Substitutions in a minibinder against 8-oxo-dGTP diphosphatase

Target, 8-oxo-dGTP diphosphatase: MKKQINVVGAAFVENGKILATKRNDDRVLGTLWEFPGGKIEPHETPEQALQRELTEEFNDEIIVGPRVTETSSHEYDFGVVNLTVYYAKFLTHHFDLVAHSKVEWLNQDELGQLSWAEADQKAVKIVSKADLTQVKFNESN

Starting binder: MTPEELRELERKIRELMEEAFGRLSEDARRDLRAQFQFASRYGEELLEEFLEFLKRLLEALSQ

In silico complex, binder last:
Amino acid sequence: MKKQINVVGAAFVENGKILATKRNDDRVLGTLWEFPGGKIEPHETPEQALQRELTEEFNDEIIVGPRVTETSSHEYDFGVVNLTVYYAKFLTHHFDLVAHSKVEWLNQDELGQLSWAEADQKAVKIVSKADLTQVKFNESN
Amino acid sequence: MTPEELRELERKIRELMEEAFGRLSEDARRDLRAQFQFASRYGEELLEEFLEFLKRLLEALSQ
């Protein structure tokens, strides 16, 4: 039975653009673009995991919005990744880029020009076609 | 694992992936890169599992 890995990602929205991140530019290994995020730890909700991972990664407060997709699974030979992507936004818009991360703010029609991680591709398709003006951010209580 | 141990693990994986790429189709290379990306994205334990898979793949390709 393959190991199950539960992860969350954030499609950050700012001025009609979506944030894409890339880990490194290794010629041999090559990296694919992905929504920033991280593993859900035991006893965390998906929202708690996003707050923990991304507040530290970007040194900014974030607001988690609606879910982009239901949880999607992608099977690899080493395990099954269960990814859930949420819309998000930065509270102050003065985030710091953590060292060794590459980021791009892209228009929706530019998202398809990147090579995305396979597990992220479903969310990319949805975000590319979404009416971002209808994405609403609310308080969690 | 220490940062040094992680760097050595990634270096070994890189070496084996280069060897595998010389024997794989473009589609298989793309799939292998995607698997590495997920293994490296979410934990050192997954990188070790990926390394073991990669060793088995290379053994199979050598036949």

All structures and binding effects described here were computed, and none was measured.

1. The first variant combined E18L in the binder's first helix with A39P in its second. The starting binder had no reliable placement on the target, so neither old residue had known contacts. The variant was predicted to bring no real gain or loss. It also lacked a reliable placement, and the starting sequence remained the best design so far.

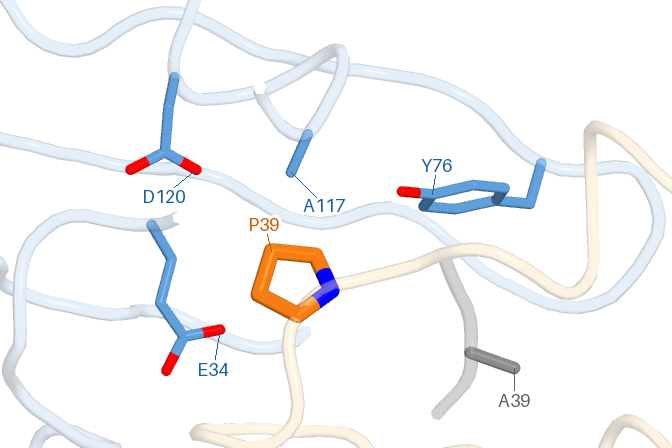
A39P near target E34, Y76, A117 and D120, with the old binder laid onto the new pose, the old side chain gray, the new one orange and target residues blue. Only one of the repeated predictions is pictured each time, with dashes for its possible hydrogen bonds; the text follows the consensus of the predictions, so the two can differ.

2. R33N and F38W changed the second helix, and L46H and E49Q the third, all at positions with no established contacts. According to the structural model, these substitutions decreased binding, and they were dropped. No dependable complex emerged to explain the loss.

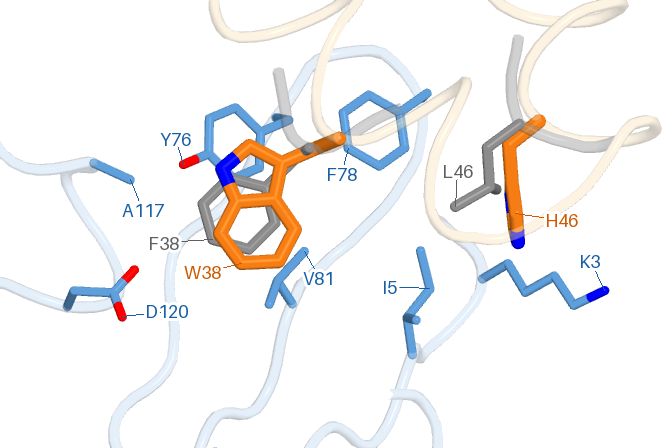
F38W and L46H with target K3, I5, Y76, F78 and V81.

3. Q37F and F38L in the second helix were joined by Y42F in the following loop, again without known partners. Following these substitutions, the binder was predicted to bind about as strongly as before. Rearranging the aromatic groups left its position uncertain, and the variant was set aside.

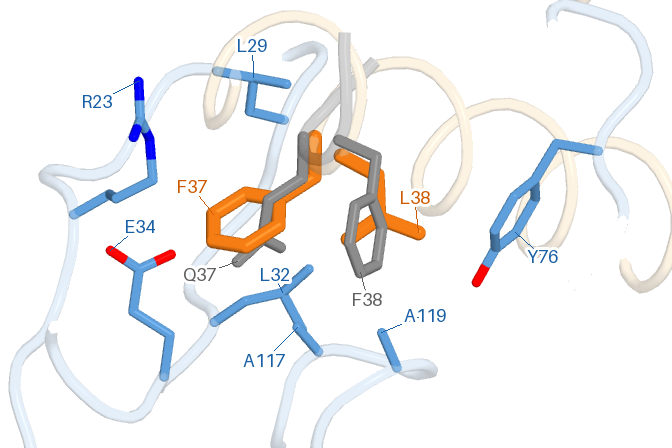
Q37F and F38L with target L29, L32, E34, Y76 and A119.

4. Q35F, Q37S, A39I and Y42T altered the same stretch, whose contacts were still undefined. The predicted call was little effect on binding. The model again failed to settle on a complex, and nothing was carried forward.

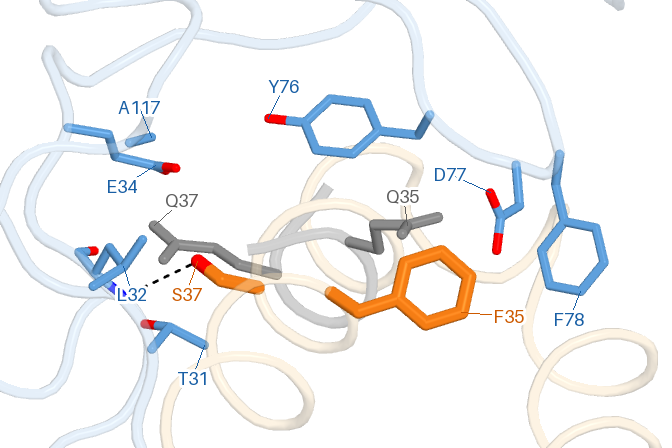
Q37S and Q35F with target T31, L32, E34, Y76, D77 and F78.

5. R41H replaced an arginine at the end of the second helix, and F53Y added a hydroxyl in the third. Neither old residue had an assignable partner. The pair was flagged for a large possible affinity gain and became the best design so far.

The binder now had a defined placement. H41 lay against target E34 and hydrogen-bonded to it and to the backbone of target F35. Y53 rested on target D77 and F78, hydrogen-bonding to D77. Polar bonds at two separate sites may have fixed the orientation, though neither substitution was tested alone.

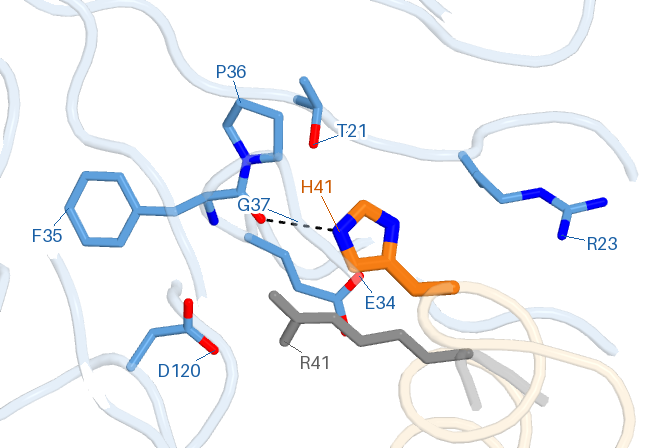
R41H with target R23, E34, F35 and D120.

6. Q37H, F38I, S40K and H41R reworked the second helix. Q37 had touched target L29, G30, L32 and E34 and bonded to the backbone of T31 and L32. F38 had contacted target Y76, V81 and A119, S40 had hydrogen-bonded to target R23, and H41 had held target E34 and F35. This variant was a keeper, predicted to bind better.

H37 lay on target L32 and hydrogen-bonded to E34, I38 met target Y76 and F78, and K40 only grazed target L29. R41 kept the bond to the target F35 backbone and formed salt bridges with E34 and D120. Binder Y42 also gained target I5 and V81. Arginine's positive charge plausibly suited the acidic site, although the starting binder had also carried R41, so it was not sufficient alone.

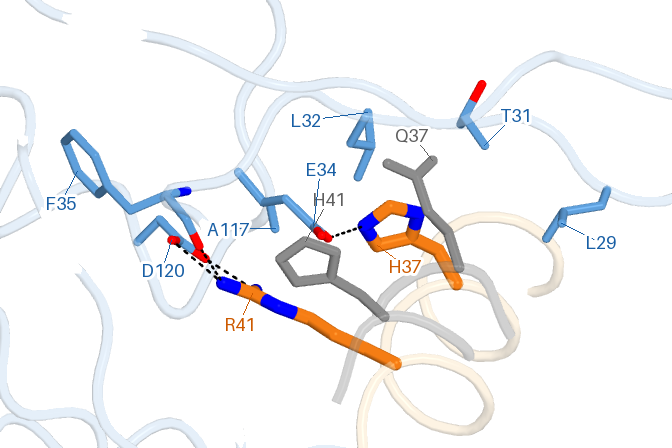
Q37H and H41R with target L32, E34, F35 and D120.

7. E18D, F36M and H37Q came next. E18 had paired with target R27 and touched V28, F36 had rested on target L29, and H37 had engaged target L32 and E34. According to the structural model, binding was essentially unaffected, and the best design so far stood.

D18 and M36 made no lasting contacts, while Q37 touched target T31 and bonded to the backbone of T31 and L32. Either the lost contacts were worth little or the glutamine compensated for them.

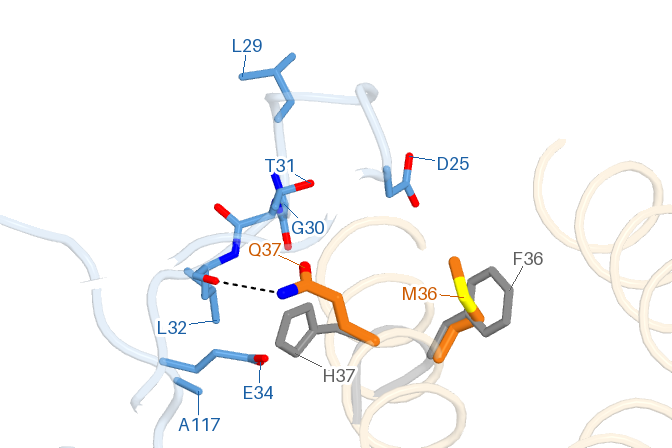
H37Q and F36M with target L29, T31, L32 and E34.

8. Q35T and R41N shortened two side chains on the second helix. Q35 had lain along target Y76, D77 and F78, hydrogen-bonding to D77, and R41 had bridged target E34 and D120. Following these substitutions, the binder was predicted to bind far more weakly, and they were discarded. It no longer docked reliably. Asparagine lacks arginine's reach and charge, a likely cause, though the threonine may have contributed.

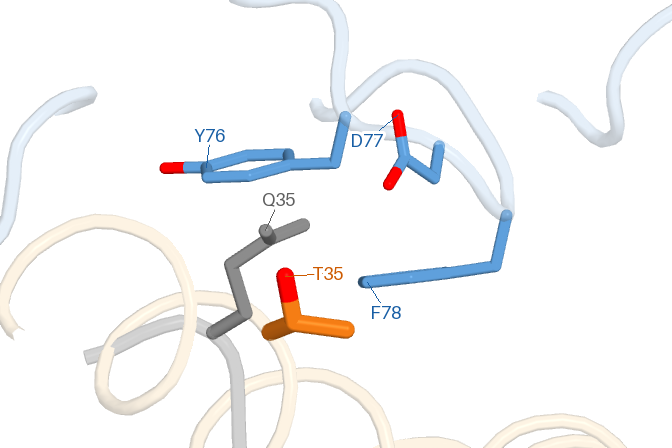
Q35T with target Y76, D77 and F78.

9. R14F, M17L, R41E and L46I spanned all three helices. R14 had paired with target D26 and, like M17, touched target V28. R41 had occupied the acidic site, and L46 had contacted target I5 and F78. The predicted call was sharply reduced binding, and the variant was rejected. No dependable placement remained. A glutamate facing target E34 and D120 would be expected to repel them, but the other substitutions could share the blame.

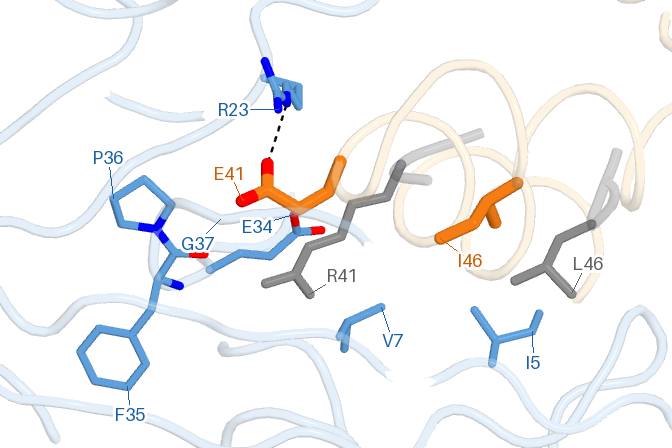
R41E and L46I with target I5, V7, E34 and F35.

10. A39I and E49A changed two residues touching target F78, with E49 also reaching target K3. R41V replaced the partner of target E34 and D120. The set was flagged for a large possible affinity loss and was not kept. The complex again became uncertain. Valine can form neither salt bridges nor side-chain hydrogen bonds, and the repeated losses in variants lacking R41 suggested a need for a polar donor with some reach.

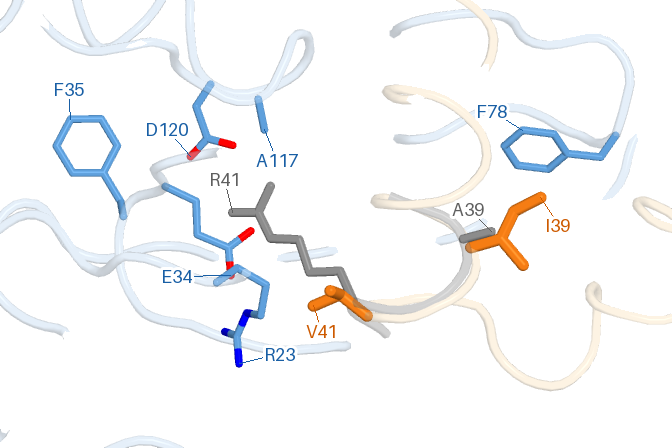
R41V and A39I with target E34, F35, F78 and D120.

11. E18Y replaced the glutamate paired with target R27, and H37N replaced the histidine contacting target L32 and E34. This variant was one to drop, with weaker predicted binding.

Y18 touched target V28 but had no salt bridge, N37 bonded only to the backbone of target G30, and binder Y42 lost target I5. Since variant 7 had tolerated losing the same salt bridge, asparagine's shorter reach or the bulk of Y18 seemed a likelier cause.

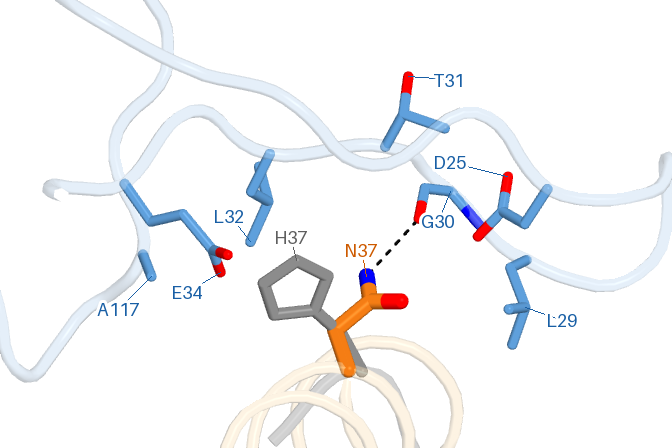
H37N with target G30, T31, L32 and E34.

12. R14Y, Y42A and E45R were combined. R14 had contacted target D26 and V28, Y42 had nestled among target I5, V7, G38 and V81, and E45 had formed salt bridges with target K3 and K39. According to the structural model, binding decreased greatly, so none was retained. The binder lost its defined position. Alanine probably left the hydrophobic patch uncovered, while arginine at 45 would have faced two positively charged lysines.

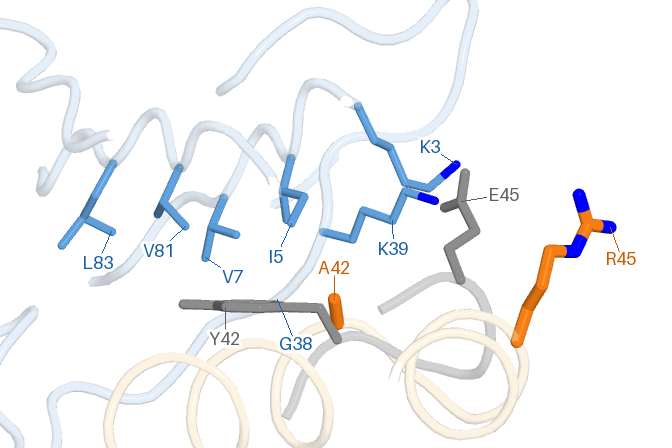
Y42A and E45R with target K3, I5, V7, K39 and V81.

13. Y42G, F50L and Y53E each removed an aromatic ring. Y42 had covered the patch around target V7, F50 had touched target F78, and Y53 had engaged target D77 and F78. Following these substitutions, predicted binding was much weaker, and the best design so far was unchanged. No reliable complex was found. Lost nonpolar surface and a new negative charge near target D77 were both plausible causes.

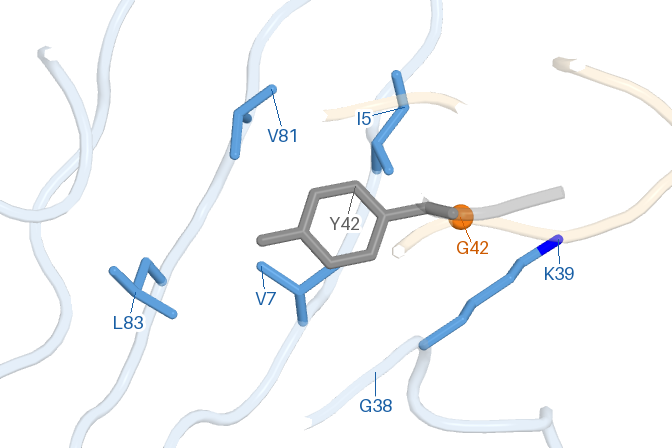
Y42G with target I5, V7, G38 and V81.

14. H37I replaced the histidine bonded to target E34, while A39F and F50Q changed two neighbors of target F78. The predicted call was greatly reduced binding, and the variant was abandoned. It could not be placed with confidence. Isoleucine offers no side-chain hydrogen bond, phenylalanine may have been too large for alanine's space, and glutamine probably covered target F78 less well.

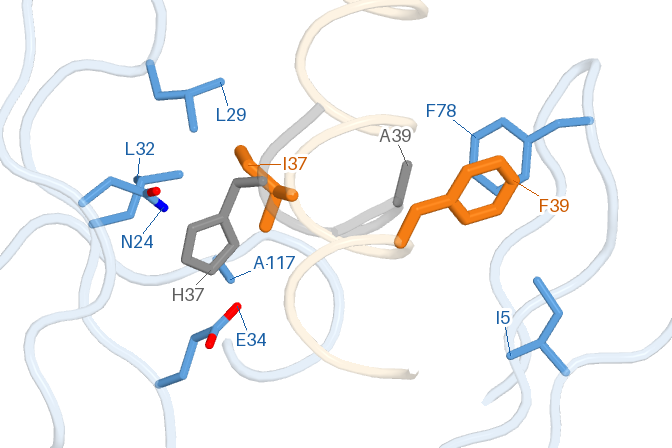
H37I and A39F with target L32, E34 and F78.

15. A34Q, F36Y and K40F all lay in the second helix. A34 had only brushed target L32, F36 had rested on target L29, and K40 had grazed that same leucine. The set was flagged for a possible affinity gain and became the best design so far.

Q34 reached target L32, A117 and E118 and hydrogen-bonded to the backbone of W116 and E118. Y36 stayed on target L29, and F40 had no persistent partner. The longer polar side chain at 34 was the most evident explanation, although it was not tested alone.

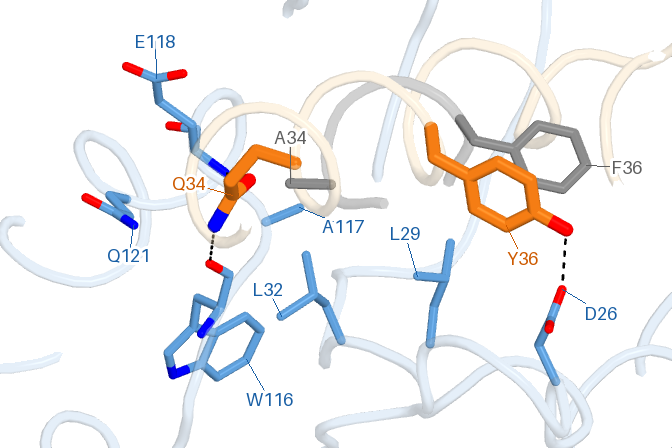
A34Q and F36Y with target L29, L32, W116, A117 and E118.

16. Y36F, Y42W and Y53R exchanged three tyrosines. Y36 had touched target L29, Y42 had contacted target I5, V7, G38 and V81, and Y53 had hydrogen-bonded to target D77. This variant was dropped, being predicted to bind far worse.

F36 kept its contact. W42 retained target V7 and G38 and gained K39, but lost I5 and V81. R53 only skimmed target D77 and F78, despite a charge complementary to the aspartate. Binder Q35 and A39 also lost target F78, suggesting that the larger ring at 42 or the change at 53 had disturbed the fit.

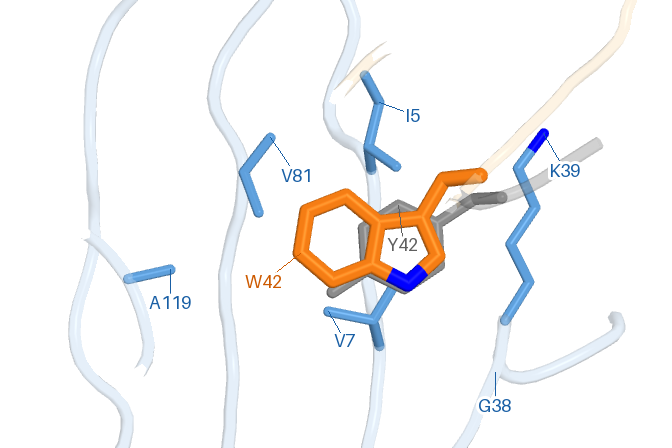
Y42W with target I5, V7, G38, K39 and V81.

17. E8A and M17V in the first helix accompanied Y42T in the loop. E8 had no steady partner, M17 had touched target L29, and Y42 had occupied its hydrophobic patch. According to the structural model, these substitutions decreased binding, and they were not carried forward.

A8 remained unengaged and V17 kept target L29, but T42 reached only target I5. Threonine was probably too small to cover the patch. The same substitution had appeared in the neutral variant 4, when there was no defined interface to lose.

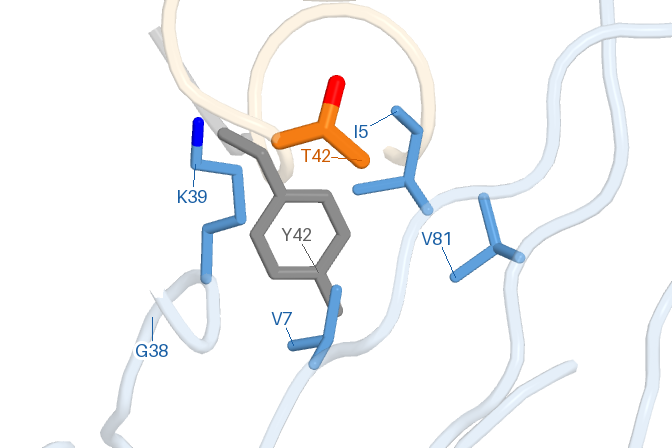
Y42T with target I5, V7, G38 and V81.

18. M17V, Q35E and L51Y changed one position in each helix. M17 had touched target L29, Q35 had contacted target Y76, D77 and F78 with hydrogen bonds to D77, and L51 had no regular partner. Following these substitutions, the binder was predicted to bind more strongly, and all were kept.

V17 stayed on target L29, E35 touched only target F78, and Y51 made no lasting contact. The contacts did not explain the gain. The result did suggest that the Q35 hydrogen bonds were dispensable, and that M17V was unlikely to have caused the loss in variant 17.

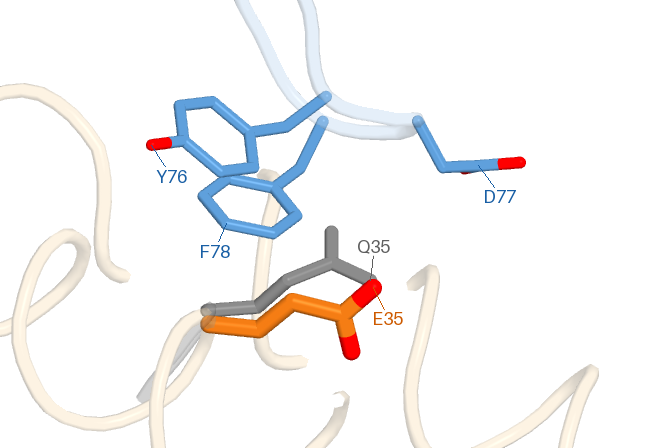
Q35E with target Y76, D77 and F78.

Variant 18 was the best design overall, built on variants 5, 6 and 15 and predicted to bind far better than the starting binder.

Final binder: MTPEELRELERKIRELVEEAFGRLSEDARRDLRQEYHIAFRYGEELLEEFYEYLKRLLEALSQ

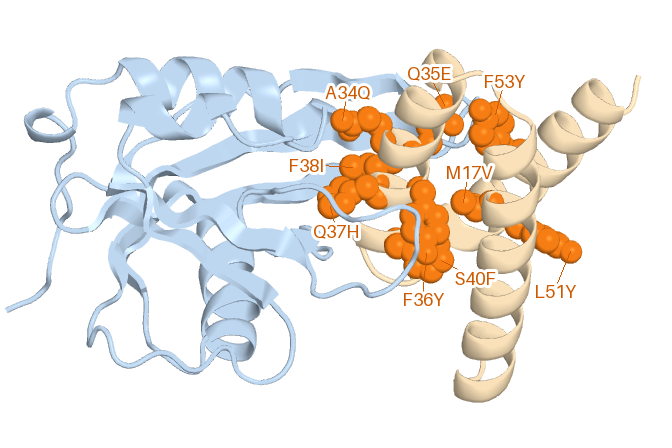
The whole final complex, with the target pale blue, the binder pale orange and side chains that differ from the start as orange spheres.

The predictions favored a binder that matched both the target's charges and its nonpolar patches. At binder position 41, they favored arginine against target E34 and D120. Histidine also supported a complex, whereas variants with asparagine, valine or glutamate lost it. At 42 they favored tyrosine over target I5, V7, G38 and V81, with both smaller residues and tryptophan appearing in weaker designs once an interface had formed. Beside it, E45 complemented target K3 and K39.

Target F78 was surrounded by binder side chains, including I38, A39, L46, F50 and Y53, while binder R56 paired with target D77. The predictions favored keeping position 39 small and positions 50 and 53 aromatic. They also favored histidine or glutamine at 37 near target L32, and glutamine at 34 to reach the backbone of target W116 and E118. Positions 17 and 36, by target L29, were more tolerant.

Because every variant combined substitutions, these preferences remained inferences. The clearest things to avoid were placing like charges opposite the target's acidic or lysine sites, shortening residue 41, and stripping the aromatic rings from 42, 50 and 53.